The target was the sporulation and cell division protein SsgA from Nocardioidaceae, or possibly one domain of it: MARVVVDTAGWIRGETDAETVEVQMRYDPADPLAVTLAVRGPQGEDTWVFGRDLLADGLRSMVPVGEGAVQVQATSVLTEVSRADSSGAVTVLRLPWWNTREFIRLSQSEVPRGRELCDVDSWVTALTATQEP

The starting design was a 91-residue minibinder: SELRVRFSPGAQKFPALLALIKDHAKSLEEIKQIVKDAIAELKKEDNPEYDHLISILEQVLDEEYDDPQAMMNKLIEMHEQNFFPTIEEIN

This is the structural model for those sequences.
């Protein structure tokens, strides 16, 4: 199973003006439920770590999805990932929708959704369900 | 191993243009003006990496559209049909 890395331009919407940033989207099968967005701007690098399913579901939703600090929504052309800090300040990262879709597609080709934790716990559950007298 | 995915400079500029149109344009004339302005800016950069995008945008301007959404749909279609990622396996 391979790691997936997508390099893309993105845009940060702060209080004043949108700024262009370089974004690297990363998926590592060793941490199969999570994705990382490495955001490189003039002031340095920041990383955003959140659920792959949140990004995948947000990619298909015109309304924000997510119940925590990170929310994701899409338009026909962009994926918007918002993150609230502890003060309640929100940063919105805008990514090309097609680039985000390709990232999800490749990551799910490496580790399918719903099969991220295909291990002993999954087999134990299946075995106990079939042995009901 | 690692799958590395890259998009051309034109493939990165096109979604930015589409977002600008969605944010600011309400009429066919406004969409056309944003596209014309984008072509002019791309030509000023004198960068052959943008020639394909410029050609596509000029093709879109040469057509007739019933409404702003029809022109937007054509822009999206042209993006989807003409810009594909490069995928490399590394290790």
């Amino acid at each position: 199973m391979a790691r997936v890395v997508v390099d893309t331009a993105g845009w940060i919407r702060g209080e004043t003006d949108a700024e262009t940033v370089e974004v690297q989207m990363r998926y590592d099968p060793a941490d199969p439920l999570a994705v990382t967005l490495a955001v490189r701007g003039p002031q340095g690098e920041d990383t955003w770590v959140f659920g792959r399913d949140l990004l995948a579901d947000g990619l298909r939703s015109m309304v924000p999805v997510g119940e925590g600090a990170v929310q994701v929504q899409a338009t026909s052309v962009l994926t918007e990932v918002s993150r609230a800090d502890s003060s309640g300040a929100v940063t919105v990262l805008r990514l090309p929708w097609w680039n985000t879709r390709e990232f999800i597609r490749l990551s799910q080709s490496e580790v399918p959704r719903g099969r991220e934790l295909c291990d002993v716990d999954s087999w134990v559950t299946a075995l106990t369900a079939t042995q009901e007298p | 191993s690692e799958l590395r995915v890259r998009f051309s400079p034109g493939a990165q500029k096109f979604p930015a243009l589409l977002a600008l149109i969605k944010d600011h344009a309400k009429s066919l004339e406004e969409i056309k003006q944003i596209v014309k302005d984008a072509i002019a800016e791309l030509k000023k950069e004198d960068n052959p990496e943008y020639d394909h995008l410029i050609s596509i945008l000029e093709q879109v301007l040469d057509e007739e559209y019933d409404d702003p959404q029809a022109m937007m749909n054509k822009l999206i279609e042209m993006h989807e049909q003409n810009f594909f990622p490069t995928i490399e396996e590394i290790n």

The site had two main parts. At the target's N-terminal strand, binder residues 1 to 5 paired backbone to backbone with Arg3, Val5 and Asp7, while binder Glu2 and Arg4 formed salt bridges to Arg3 and Asp7, respectively. Nearby, the binder's first and fourth helices covered target Val77, Leu78, Pro96 and Trp98, with a salt bridge from binder Asp23 to target Arg94. All structures and binding effects here were computed, and experiments might show something different.

Step 1, I76V + E80R, was predicted to impair binding severely. Both positions lay in the binder's fourth helix, where Ile76 had touched target Val77 and Glu80 had leaned against target Trp98 and hydrogen-bonded to it. The variant could not be placed reliably on the target. Valine shortened a hydrophobic side chain and arginine removed a hydrogen-bond acceptor, so either could have been responsible.

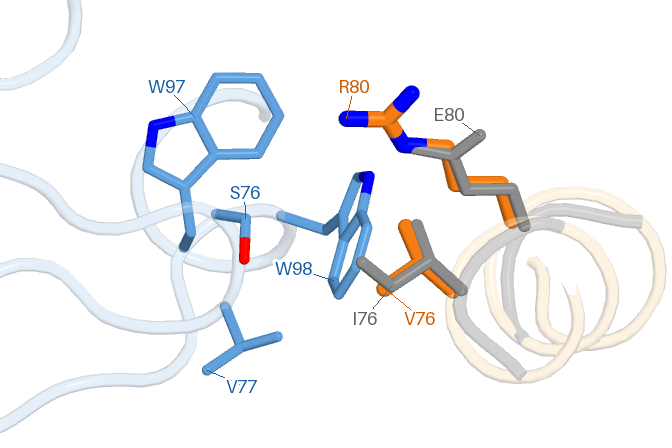
I76V + E80R near target Val77 and Trp98, with old side chains in gray, new ones in orange and target residues in blue. Dashes in these pictures mark polar contacts in a single prediction; only those that persist from model to model count as bonds in the text.

In step 2, L3V + P15Y + D23S + E80D sent computed binding far down, leaving no dependable pose. Binder Leu3 had been part of the strand pairing, Pro15 had rested on target Pro96 and Trp98, and Asp23 had paired with target Arg94. Serine could not keep that salt bridge, and aspartate at 80 may have been too short to reach target Trp98.

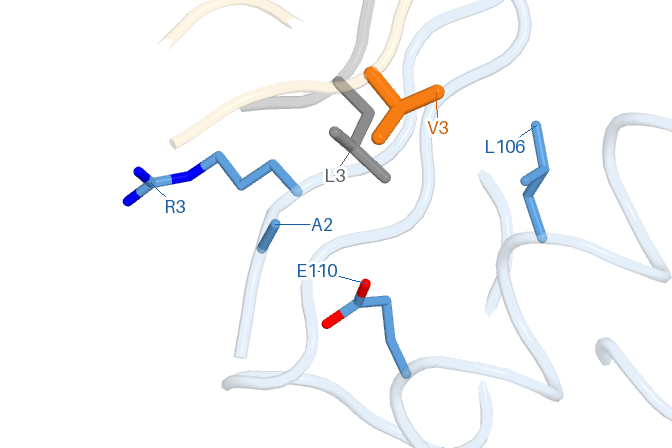
L3V beside target Arg3, Leu106 and Glu110.

Step 3, E2H + P15G + I76L + P85R, came out far behind in the prediction, with its placement uncertain. Histidine gave up binder Glu2's negative charge opposite target Arg3, and glycine removed the ring lying against target Trp98. Leucine reshaped the side chain at target Val77, and arginine replaced a loop proline touching target Glu102. The harm could not be assigned to any one change.

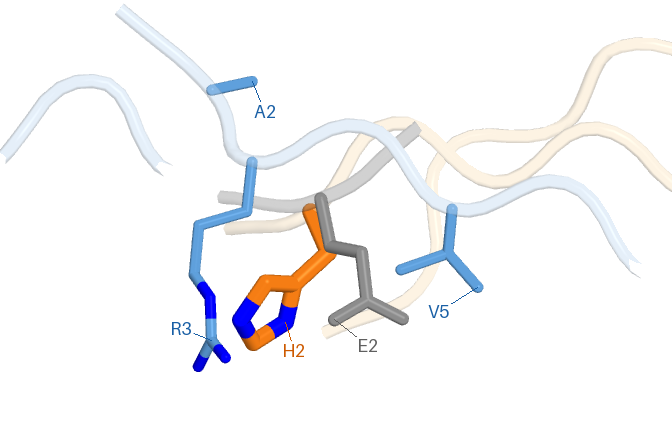
E2H beside target Ala2, Arg3 and Val5.

The variant of step 4, R4H + I76D, was predicted to bind much more weakly and found no convincing position. Binder Arg4 had lain against target Val5 and paired with Asp7, a role for which the shorter, mostly neutral histidine was less suited. Aspartate at 76 put a charge where isoleucine had met hydrophobic target Val77, a plausible cost because burying a charge strips away its water.

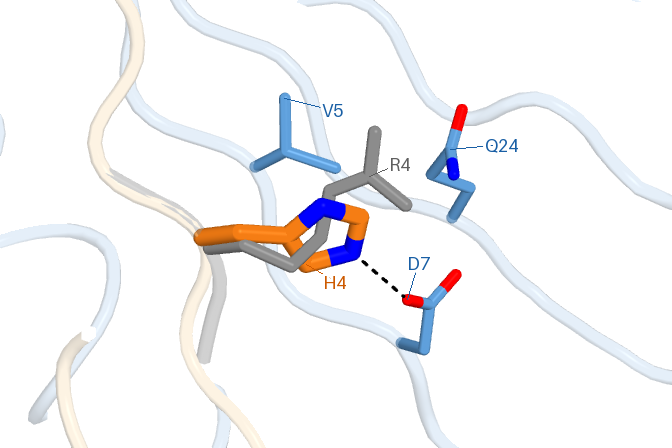
R4H near target Val5 and Asp7.

Step 5, L3P + P15L, was predicted to be very harmful, and no trustworthy complex emerged. Binder Leu3 had formed backbone hydrogen bonds with target Arg3 and Val5. Proline lacks the backbone NH needed for such pairing, making it the likelier culprit, although leucine at 15 also changed the shape facing target Pro96 and Trp98.

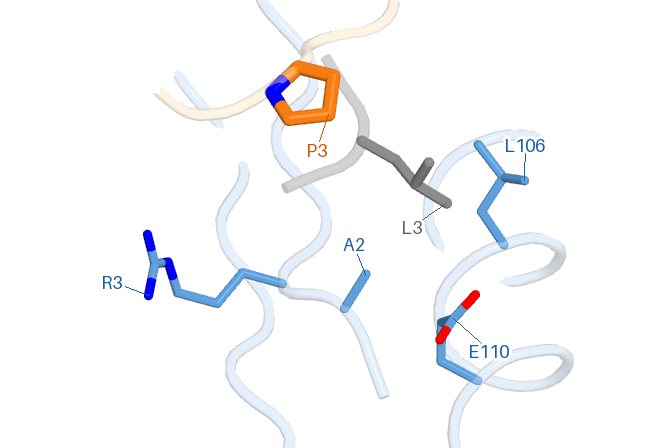
L3P overlaid on the earlier design's pose, near target Arg3 and Leu106.

With E2F + H79K in step 6, computed binding fell steeply and the binder's position became doubtful. Phenylalanine could not reproduce Glu2's salt bridge to target Arg3. In the fourth helix, lysine replaced a histidine ring that had rested against target Trp98 with a flexible, charged chain.

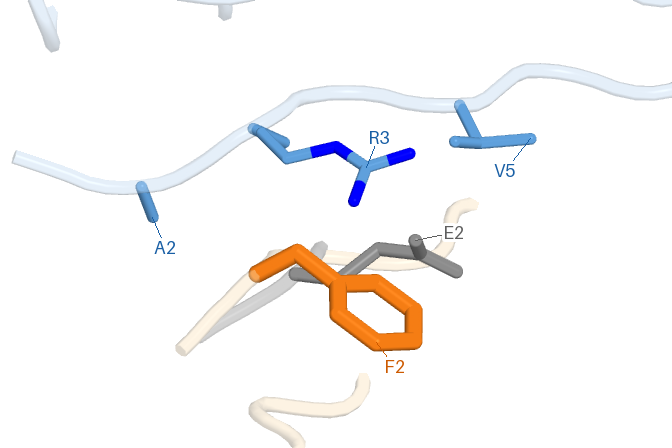
E2F near target Arg3 and Val5.

Step 7, P15Q + D62G, was predicted to improve binding and became the best design so far. In the binder's first helix, Gln15 kept proline's contacts with target Pro96 and Trp98 and added a hydrogen bond to target Asn99. Position 62, in the third helix, had no lasting target contact before or after, so the glutamine amide was the likelier, though untested, source of the gain. Elsewhere, binder Phe7 shifted from target Val6 to Trp98 and binder Leu3 reached target Ala2, while binder Val5 lost its backbone bond to target Asp7 and binder Gln12 left target Thr8.

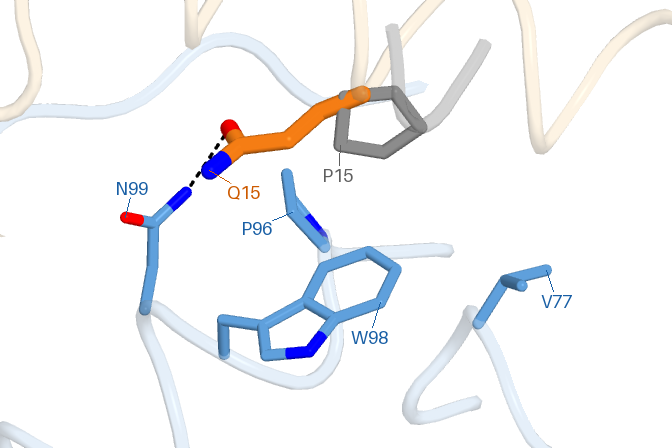
P15Q among target Val77, Pro96, Trp98 and Asn99.

In step 8, E2Y + P85K was predicted to impair binding greatly, and the complex was left unresolved. Tyrosine, like phenylalanine, offered target Arg3 no negative charge. Lysine at binder position 85 might have paired with target Glu102, but it also removed a proline that probably stiffened the loop.

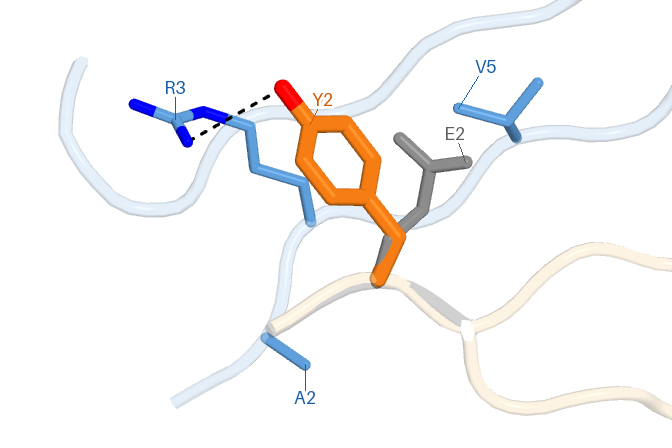
E2Y next to target Arg3 and Val5.

Step 9, R6T + K22H, came out ahead in the prediction and was carried forward. Binder Lys22, in the first helix, had touched target Val77, and histidine kept that contact while extending it to Thr75. The ring may have fitted this target loop better, and shedding a positive charge near target Arg94 may have helped. Position 6 made no consistent contact with either side chain, though an indirect effect remained possible.

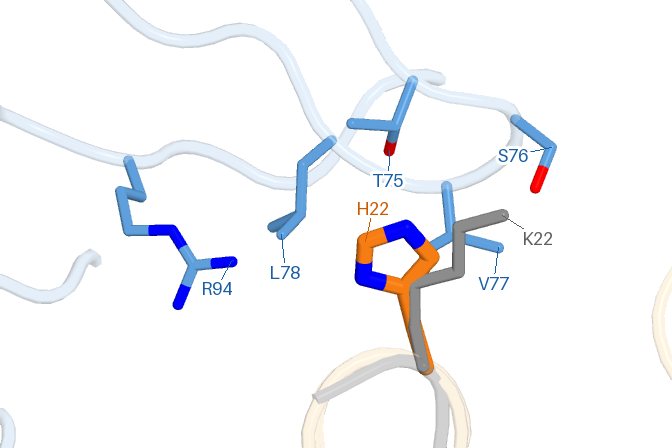
K22H beside target Thr75, Val77 and Arg94.

The variant of step 10, R4L + F7Y + H22E + S27T, was predicted to bind more tightly and became the best design so far. Binder Glu22 retained the contacts with target Thr75 and Val77 and added hydrogen bonds to Thr75 and the backbone of Ser76, suggesting that this loop suited an acceptor. Binder Leu4 stayed against target Val5 without the salt bridge to Asp7, so that bridge appeared dispensable. Binder Tyr7 kept target Asn99 but left Trp98, and loop position 27 still had no stable contact.

Binder Val5 also regained its backbone bond to target Asp7, and binder Ile76 reached target Trp98. In exchange, binder Leu3 lost touch with target Ala2 and Glu110, and binder Ile87 with target Leu106. The gain belonged to the mutations as a group.

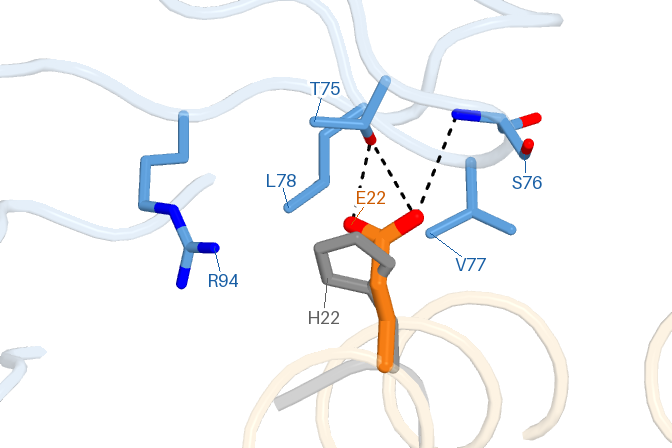
H22E beside target Thr75, Ser76, Val77 and Arg94.

Step 11, E2T + V5P + A19V + E22R, drove computed binding far down, with no credible pose. Threonine dropped the charge facing target Arg3, and proline removed a backbone NH from the binder's paired strand. Arginine could not accept hydrogen bonds from the target loop as Glu22 could. Valine enlarged binder Ala19, which had touched target Leu78, but its effect was hidden among the others.

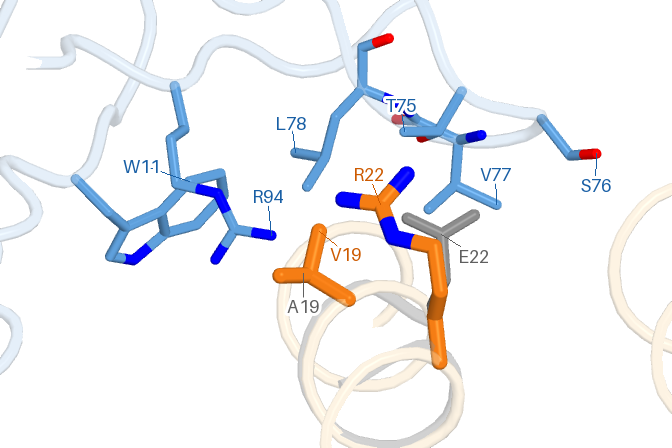
E22R + A19V overlaid on the earlier design's pose, near target Trp11, Thr75, Val77 and Leu78.

In step 12, L3P + M72W came out far behind in the prediction and could not be positioned with confidence. Proline again interrupted the backbone that had paired with target Arg3 and Val5. Binder Met72, in the fourth helix, had only grazed target Val77, and a bulky tryptophan there may have crowded the interface or the binder's own core.

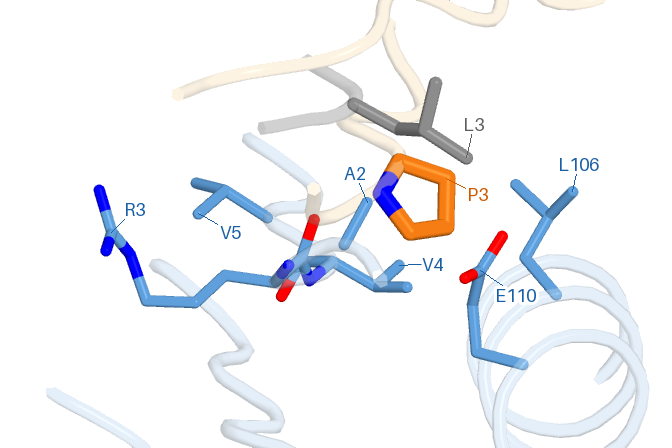
L3P superimposed on the earlier design's pose, beside target Arg3, Val4 and Val5.

Step 13, L3F + L18K + H79N + E80S, was predicted to be very harmful, with no reliable arrangement of the two proteins. Binder Leu18, His79 and Glu80 had all touched target Trp98, and Leu18 had also met Val77. A charged lysine and the smaller asparagine and serine probably dismantled much of that cover. Phenylalanine at 3 could in principle still pair through its backbone, but it added bulk.

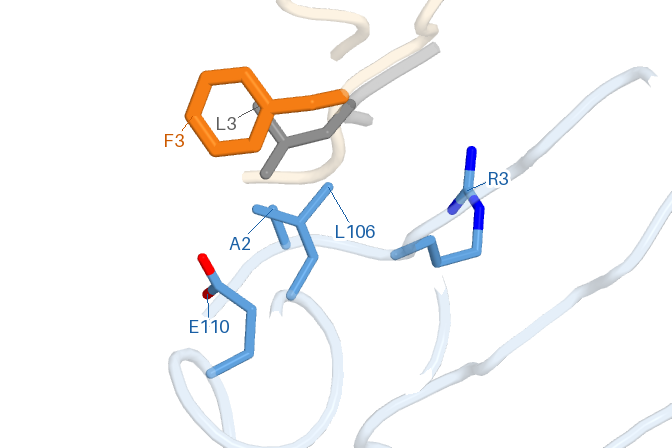
L3F laid over the earlier design's pose, near target Arg3, Leu106 and Glu110.

The variant of step 14, V5D + I76V, was predicted to bind far more weakly, and its pose was unsettled. Binder Val5 had paired with the target strand and lain against target Val6. Aspartate is a poor strand former and brought a charge to this greasy spot. Valine at 76, as in step 1, shortened a side chain that by now touched both target Val77 and Trp98.

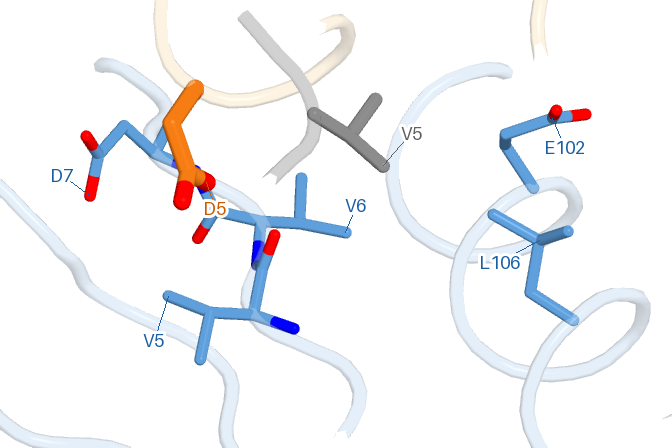
V5D overlaid on the earlier design's pose, among target Val5, Val6, Asp7 and Leu106.

In step 15, L4F + A19V left computed binding about the same and was not kept. Binder Phe4 touched target Asp7 as well as Val5, and binder Val19 reached target Trp11 as well as Leu78. Meanwhile binder Glu22 lost its hydrogen bond to the backbone of target Ser76, which may have offset the extra packing.

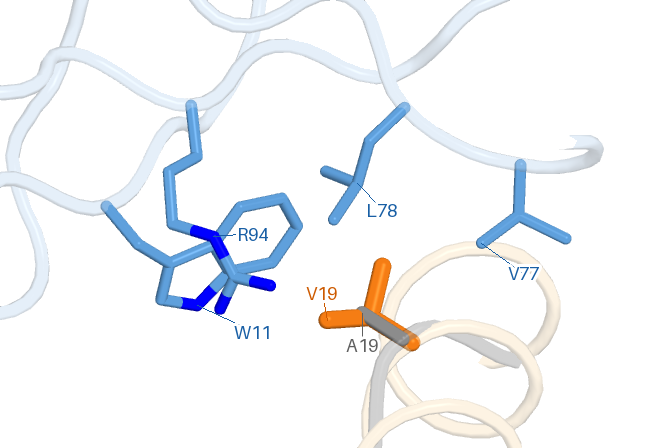
A19V near target Trp11, Val77 and Leu78.

Step 16, E2P + L18P, was predicted to impair binding heavily. Binder Pro2 touched target Arg3 without the salt bridge or the Val5 contact, and binder Ser1 lost its backbone bond to Arg3. Binder Pro18 still met target Val77 and Trp98, but proline probably strained the first helix. Binder Glu22 slipped off target Val77 and Glu80 no longer lay against Trp98. New contacts from binder Leu3 to target Ala2 and Ile87 to Leu106, and a salt bridge from Glu80 to target Arg101, did not compensate.

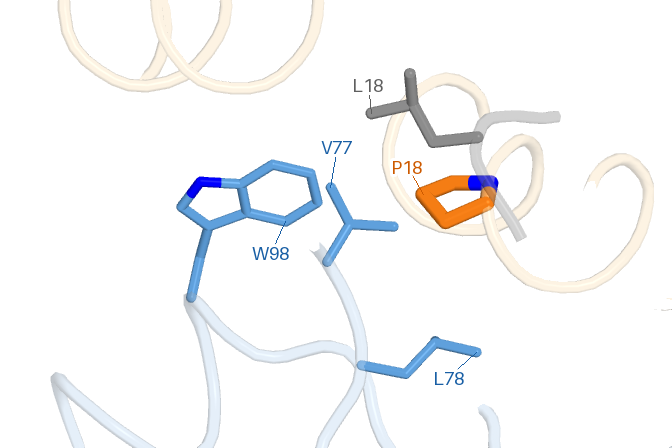
L18P beside target Val77, Leu78 and Trp98.

With V5A + Y7D in step 17, computed binding dropped sharply and no clear pose remained. Alanine offered less surface to target Val6 and favors strands less than valine does. Aspartate replaced the binder loop's aromatic ring, which had rested on target Asn99, with a small charged group.

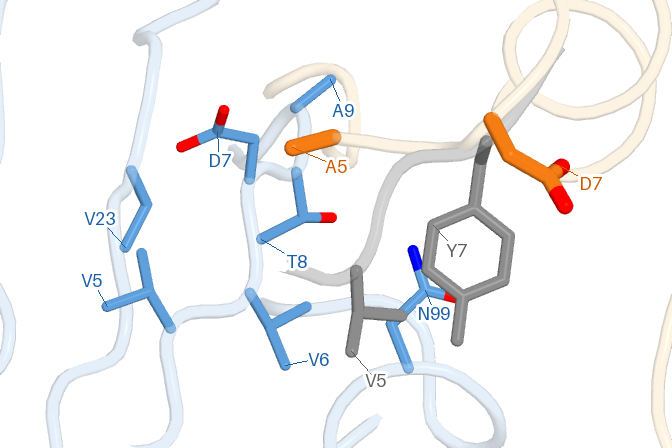
V5A + Y7D placed on the earlier design's pose, near target Val6, Asp7 and Asn99.

Step 18, A19V + L20N, was predicted to be harmless but no better, and was not kept. Binder Val19 again added target Trp11 to its Leu78 contact, and Glu22 again lost its bond to the backbone of target Ser76, suggesting that valine caused this trade. Neighboring position 20 held no steady contact as leucine or asparagine. Valine at 19 was therefore unlikely to have been the main problem in step 11.

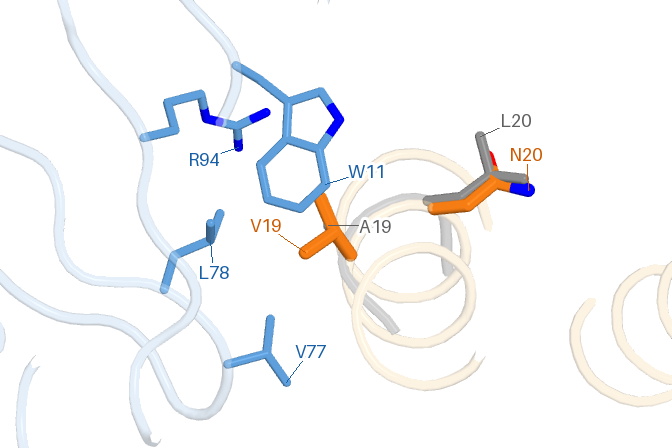
A19V + L20N near target Trp11, Leu78 and Arg94.

The best design overall came from step 10 and was predicted to bind much more tightly than the start, with a confidently modelled interface. It carried R4L + R6T + F7Y + P15Q + K22E + S27T + D62G: SELLVTYSPGAQKFQALLALIEDHAKTLEEIKQIVKDAIAELKKEDNPEYDHLISILEQVLGEEYDDPQAMMNKLIEMHEQNFFPTIEEIN

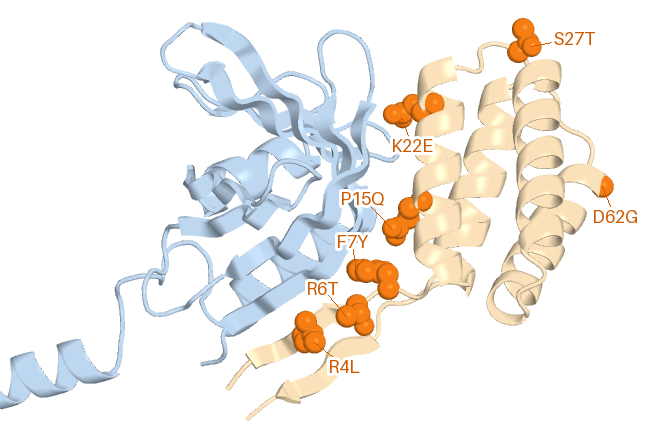
The whole final complex, with the target in pale blue, the binder in pale orange and side chains that differ from the start as orange spheres.

Because mutations always came in groups, the lessons for single positions remained inferences. Along the target's N-terminal strand, the predictions favored an unbroken binder strand with Glu2 opposite target Arg3, Leu3 in the pairing and Val5 against target Val6. Position 4 accepted a hydrophobic side chain, and the better designs kept an aromatic ring at 7, beside target Asn99.

Around target Val77 and Trp98, the predictions favored hydrophobic Leu18 and Ile76, the ring of His79 and the hydrogen-bonding Glu80, with Pro85 against target Glu102 and alanine or valine at 19. At the rim they favored polar side chains with matching partners: Gln15 for target Asn99, Glu22 for Thr75 and Ser76, and Asp23 for Arg94 and, in the final complex, Arg13. They argued against new prolines in the paired strand or within the first helix, loss of the negative charge at 2, charges at 5, 18 or 76, and smaller side chains around target Trp98.